# A helical minibinder against a DUF4329 domain-containing protein

The surface that the binder covers on its target, a DUF4329 domain-containing protein from Pontosvirinae, consists of several loops and a short stretch of helix. A 65-residue minibinder lays two helices across it. All structures and changes in binding described here are predictions, not measurements.

Target sequence: MFIALLAAACTVGCEPLPTYKTIPIVHKDQHSAAYAWYNYHMDAINNLTPEQEAMGWIYQCDEGYFFSDMQVGGLSNTMDPKVNTPQKNCEAMAYMHTHPDQGSGWTSDLFSPADMRSSQIWGMYMMAQENCNLRYTYKHDDHDGELLGNFIACKGGD

Starting binder: SLEEELERLKREMAELYDILRILRRELREAPDGEKEAVLKEINETLDEEEEVMAKAKAVIRRMRQ

The target's loops present the rings of W106 and H143 and the acids E51 and D142, while its helix supplies P113 and R117. Each variant is compared with its parent, the best design up to that point.

## 1. L46G + R61K

The binder is altered by L46G + R61K, and its predicted grip is greatly loosened. In the parent's second helix, L46 rests against target P113 and R117, and R61 pairs with target E51. The variant cannot be placed reliably. Glycine removes a nonpolar side chain and tends to destabilize helices, a plausible cause, although the shorter lysine may contribute.

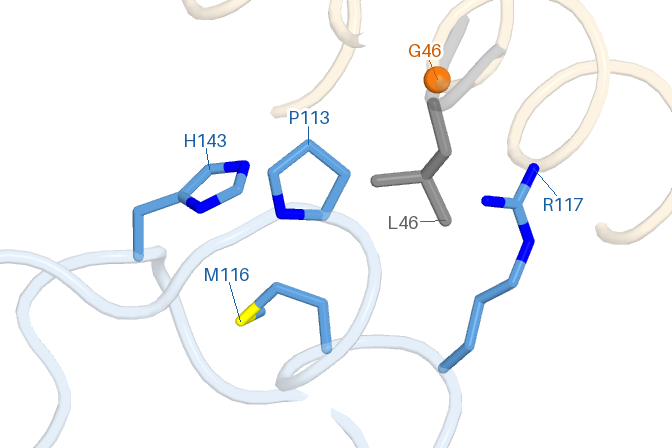
L46G laid onto the parent's pose, with the old side chain gray, the new residue orange, and target P113, M116, R117 and H143 blue. These views use one predicted model apiece and draw its polar contacts as dashes; the text goes by what most predictions agree on, which may be fewer bonds.

## 2. L6Y + L46F

Predicted engagement by the L6Y + L46F variant wanes sharply. The parent's L6, in the first helix, lies against target S104 and W106, and L46 against P113 and R117. No dependable complex emerges with the aromatic replacements. Either ring may be too bulky for the space leucine occupies.

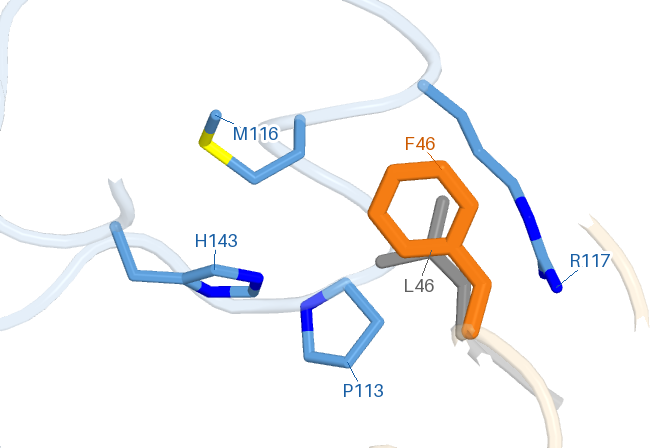
L46F beside target P113, M116, R117 and H143.

## 3. R24A + A56G

Under R24A + A56G, the interface is expected to weaken. In the first helix, A24 settles against target D141, which arginine only grazed. In the second, G56 nearly loses alanine's contact with target W106. Binder R21 trades target D142 for a salt bridge with D144, while binder L6 leaves S104 and K10 loses its hydrogen bond to G105. A looser fit around the tryptophan loop may explain the decline.

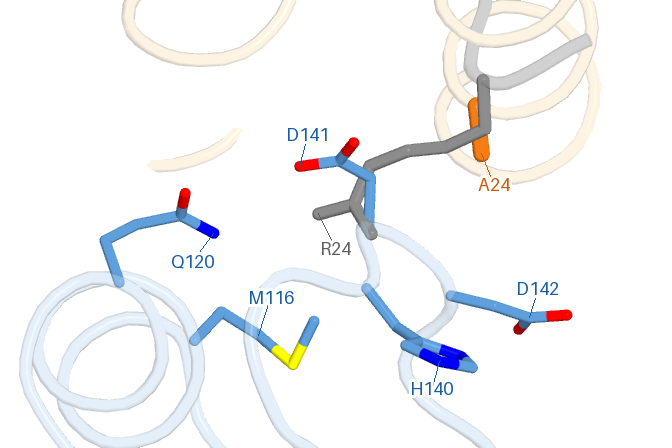
R24A among target M116, Q120, H140, D141 and D142.

## 4. Y17I + K57F

With Y17I + K57F, predicted binding improves. In the second helix, K57 hardly reaches target L75, whereas F57 lies against L75, Q102 and W106. In the first, I17 keeps tyrosine's contact with target H143 but gives up L110. Binder R64 gains a hydrogen bond to Q102, although binder L6 leaves W106, R21 leaves D142, and K10 loses its bond to G105.

Burial of the phenyl ring beside leucine and tryptophan is an attractive explanation, but neither substitution is tested alone. This variant becomes the parent.

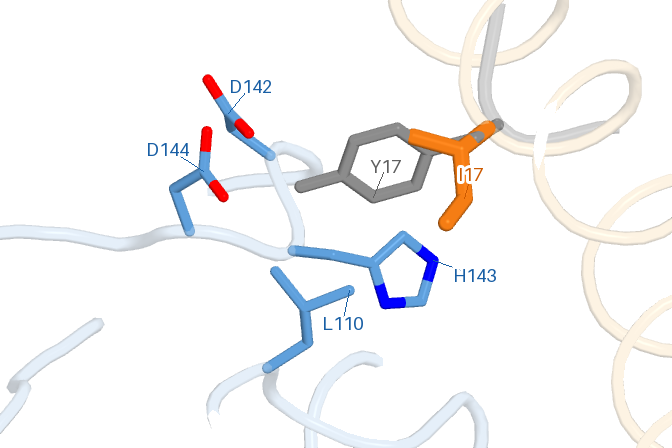
Y17I with target L110, D142, H143 and D144.

## 5. I42H + M63V

Relative to the parent, I42H + M63V is predicted to strongly disfavor complex formation. Both sit in the second helix. I42 touches target D141, while histidine finds no lasting partner; position 63 only skims target S104 before and after. These modest changes do not readily explain so large a decline.

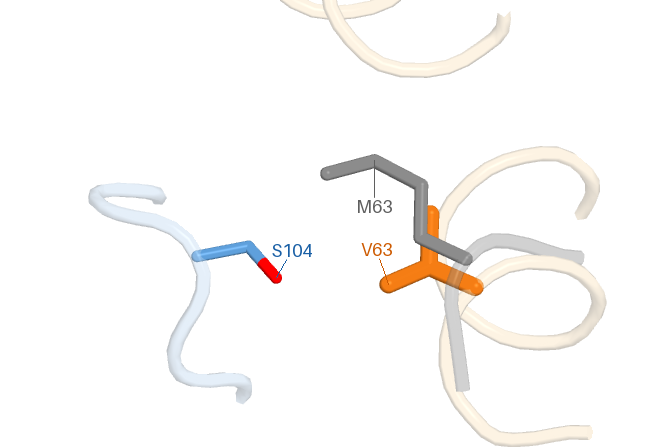
M63V near target S104.

## 6. K10R + E50R

Checked in silico, K10R + E50R looks like a major downgrade. Binder K10 hydrogen-bonds to the target's S104 backbone and lies along G105 and W106; arginine retains only W106. Binder E50 touches target P113 and pairs with R117, whereas R50 holds nothing steadily. The binder shifts, and its E49 no longer lies against target H143. Repulsion between R50 and R117 is a reasonable suspect.

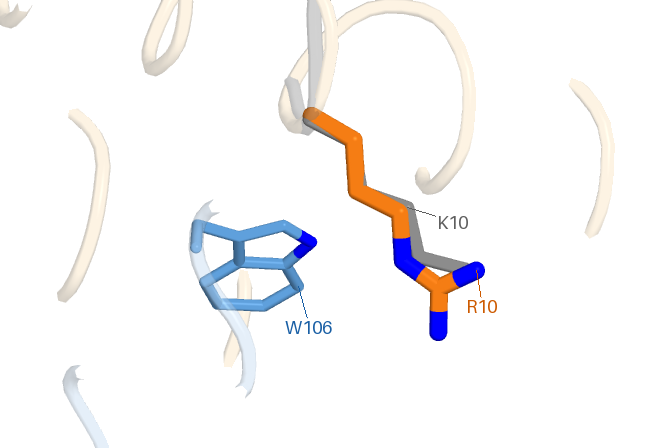
K10R beside target W106, with the old binder laid onto the new pose.

## 7. R24I + N43Q

R24I + N43Q alters the binder so that its modelled grip is much looser. I24 keeps arginine's contact with target D141 but loses D142. In the second helix, Q43 preserves the backbone hydrogen bond to target R117 and adds further hydrogen bonding to that residue. The contacts leave the decline unexplained, a reminder that an added bond guarantees nothing.

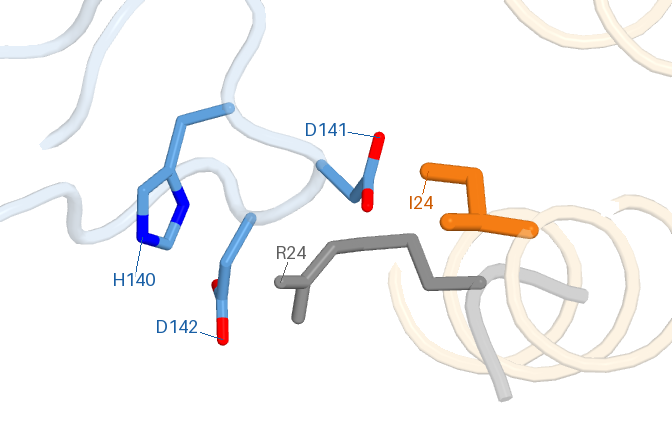
R24I with target H140, D141 and D142.

## 8. K10S + L46W

Computed engagement by the K10S + L46W variant wanes. The short S10 still touches target W106 but loses S104 and G105. W46 meets the same target residues as the parent's leucine: P113, M116 and R117. Binder L6 regains W106, while F57 loses it and E49 ceases to lie against H143. Both lysine's lost reach and tryptophan's bulk could disturb the fit.

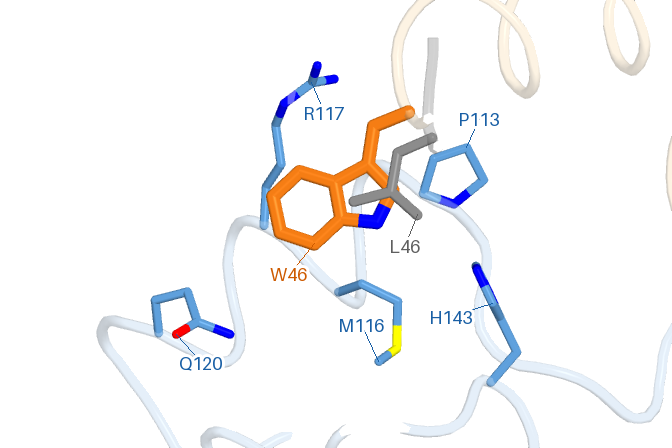
L46W among target P113, M116, R117, Q120 and H143.

## 9. R21K + R24I

Under R21K + R24I, the predicted interface becomes stronger. K21 exchanges arginine's salt bridge with target D144 for contact with D142, and I24 lies against target H140 and D141 instead of D141 and D142. Farther along the first helix, L27 now meets H140, and R28 hydrogen-bonds to that residue's backbone.

The smaller side chains may let the helix settle against this loop. The earlier decline with R24I may therefore reflect N43Q, or a need for lysine at position 21. Both substitutions pass into the new parent.

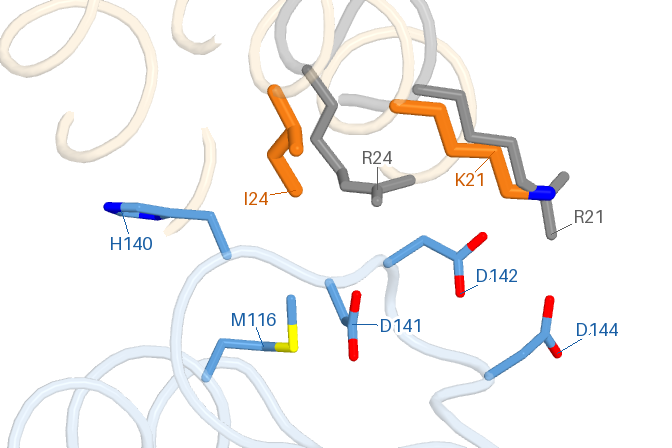
R21K + R24I with target M116, H140, D141, D142 and D144.

## 10. I24F + A56G

Compared with this parent, I24F + A56G strongly disfavors the modelled complex. F24 retains target D141 but loses H140. G56 again all but releases target W106, although binder L6 gains contact there. Both variants containing G56 fare worse, suggesting that alanine's methyl group or helix preference matters.

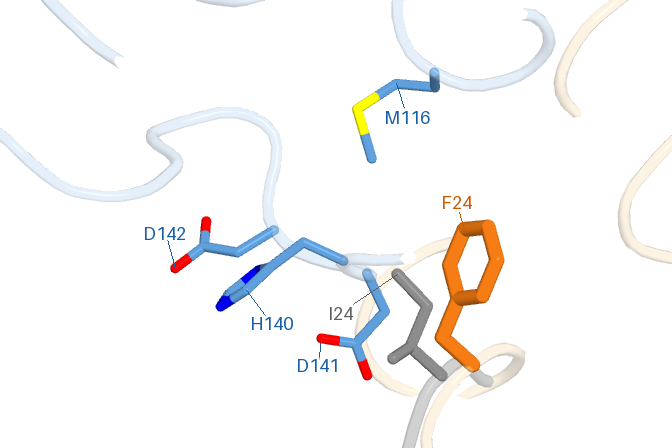
I24F beside target M116, H140, D141 and D142.

## 11. L39T + I60Q

In silico, L39T + I60Q appears to be a severe downgrade. In the parent's second helix, L39 only brushes target H140, while I60 rests on W106. The variant has no trustworthy placement. A polar amide probably suits the tryptophan ring less well than isoleucine, though threonine could also weaken the helix.

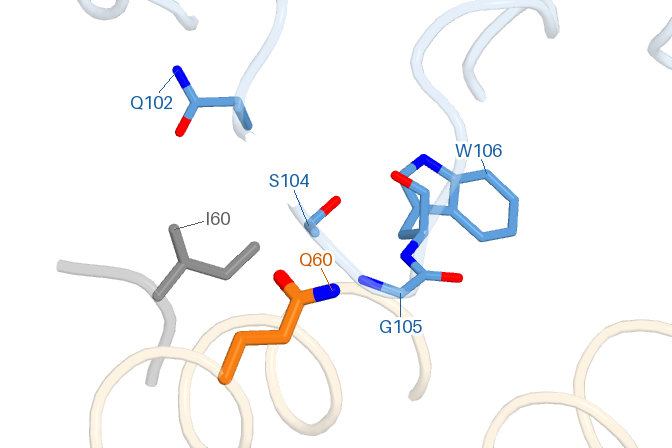
I60Q with target Q102, S104, G105 and W106.

## 12. I60H + R61K

Altered by I60H + R61K, the binder has a far looser predicted grip. Its bound arrangement is too uncertain to assign contacts. Since binder R61 scarcely reaches target E51 in this parent, suspicion falls on again replacing I60 with a more polar residue beside target W106.

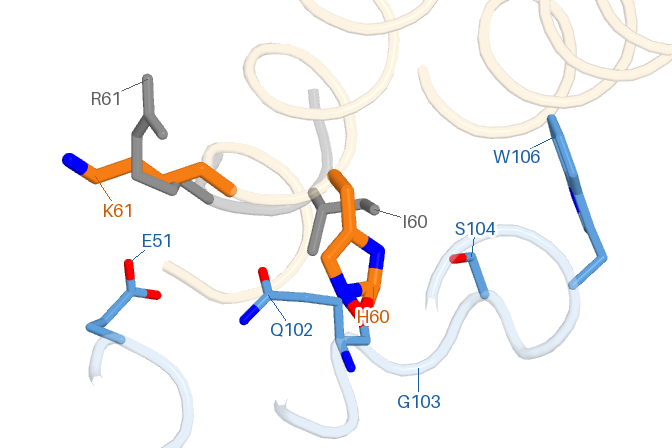
I60H + R61K with target E51, Q102, G103, S104 and W106.

## 13. L6F + R28H

Predicted engagement by the L6F + R28H variant falls steeply. H28 loses arginine's salt bridge with target D141 and its hydrogen bond to the H140 backbone, plausibly because histidine is shorter and mostly neutral. F6 meets target G105 and W106 instead of S104. Binder I60 gains S104, but K10 loses its hold on S104 and G105, and F57 leaves L75. Changes at either end of the first helix could be responsible.

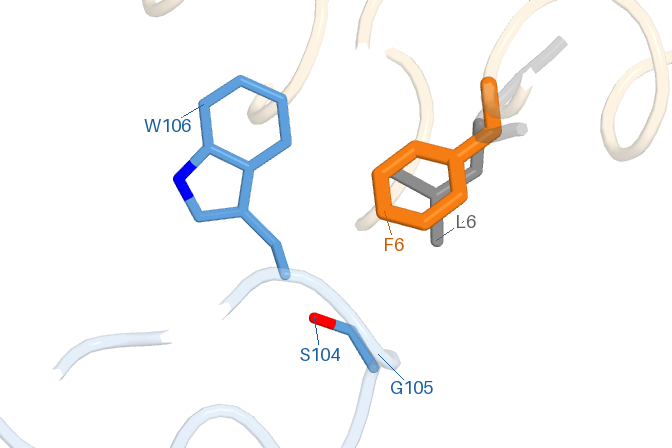
L6F beside target S104, G105 and W106.

## 14. D47E + R64L

Under D47E + R64L, the interface is expected to become much weaker. In the parent's second helix, D47 pairs with target R117, while R64 pairs with target E51 and hydrogen-bonds to Q102. Neither replacement keeps a stable contact, and the binder sits differently. Leucine cannot reproduce arginine's polar bonds, and glutamate, despite conserving charge, may be too long.

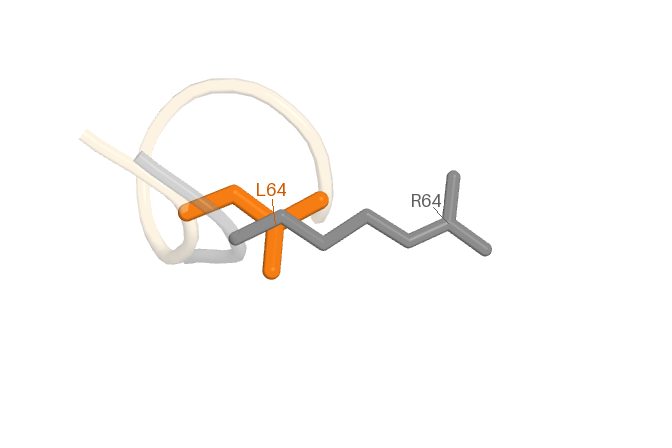
R64L, with the old binder laid onto the new pose and no target residue close enough to draw.

## 15. K10S + L46I

Relative to the parent, K10S + L46I is computed to disfavor complex formation heavily. No reliable arrangement shows what replaces K10's contacts with target S104, G105 and W106, or L46's with P113, M116 and R117. The decline exceeds that of K10S + L46W, hinting that branching near the backbone suits position 46 poorly, although the parents differ.

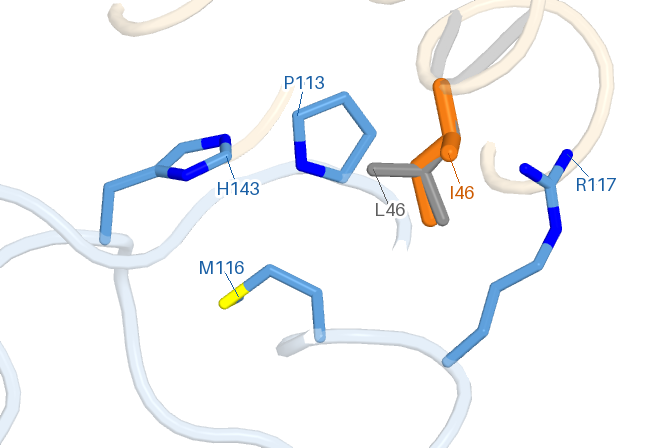
L46I laid onto the parent's pose, with target P113, M116, R117 and H143.

## 16. E50L + F57R

Checked computationally, E50L + F57R looks like a large downgrade. L50 touches target P113 and A114 but forfeits the salt bridge with R117. R57 keeps target L75 while losing Q102 and W106. Binder K10, M53 and I60 also part from G105, S112 and W106, respectively. Lost charge pairing and lost aromatic contact may both contribute.

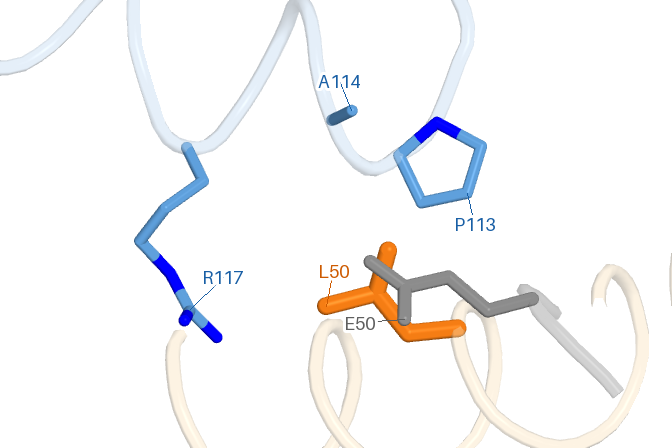
E50L with target P113, A114 and R117.

## What the target asks of a binder

The best design carries Y17I + R21K + R24I + K57F. It is predicted to bind far better than the starting binder, with a confidently modelled interface.

Final binder: SLEEELERLKREMAELIDILKILIRELREAPDGEKEAVLKEINETLDEEEEVMAKAFAVIRRMRQ

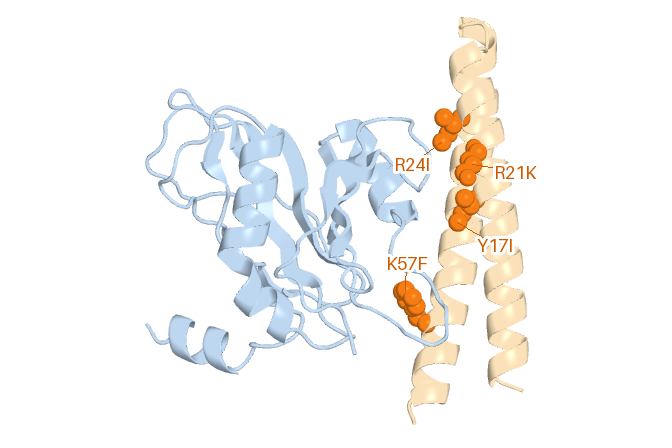
The final complex, with the target pale blue, the binder pale orange, and side chains that differ from the start as orange spheres.

Because substitutions come in pairs, preferences at single positions remain inferences. The predictions favor a nonpolar surround for target W106, built from binder M13, A56, I60 and an aromatic F57, with K10 reaching the neighboring backbone. Against the target helix, they favor leucine at 46, M53 beside P113, and the acids D47 and E50 facing R117.

Along the target loop from H140 to H143, they favor aliphatic binder residues at 17, 20, 24 and 27, together with K21 and a hydrogen bond from E49. Binder R28 and R64 supply long, positive side chains for target D141 and E51.

The predictions disfavor variants that put glycine at 46 or 56, change leucine's shape at 46, place aromatic rings at 6 or polar residues at 60, or surrender the salt bridges to target E51, R117 and D141.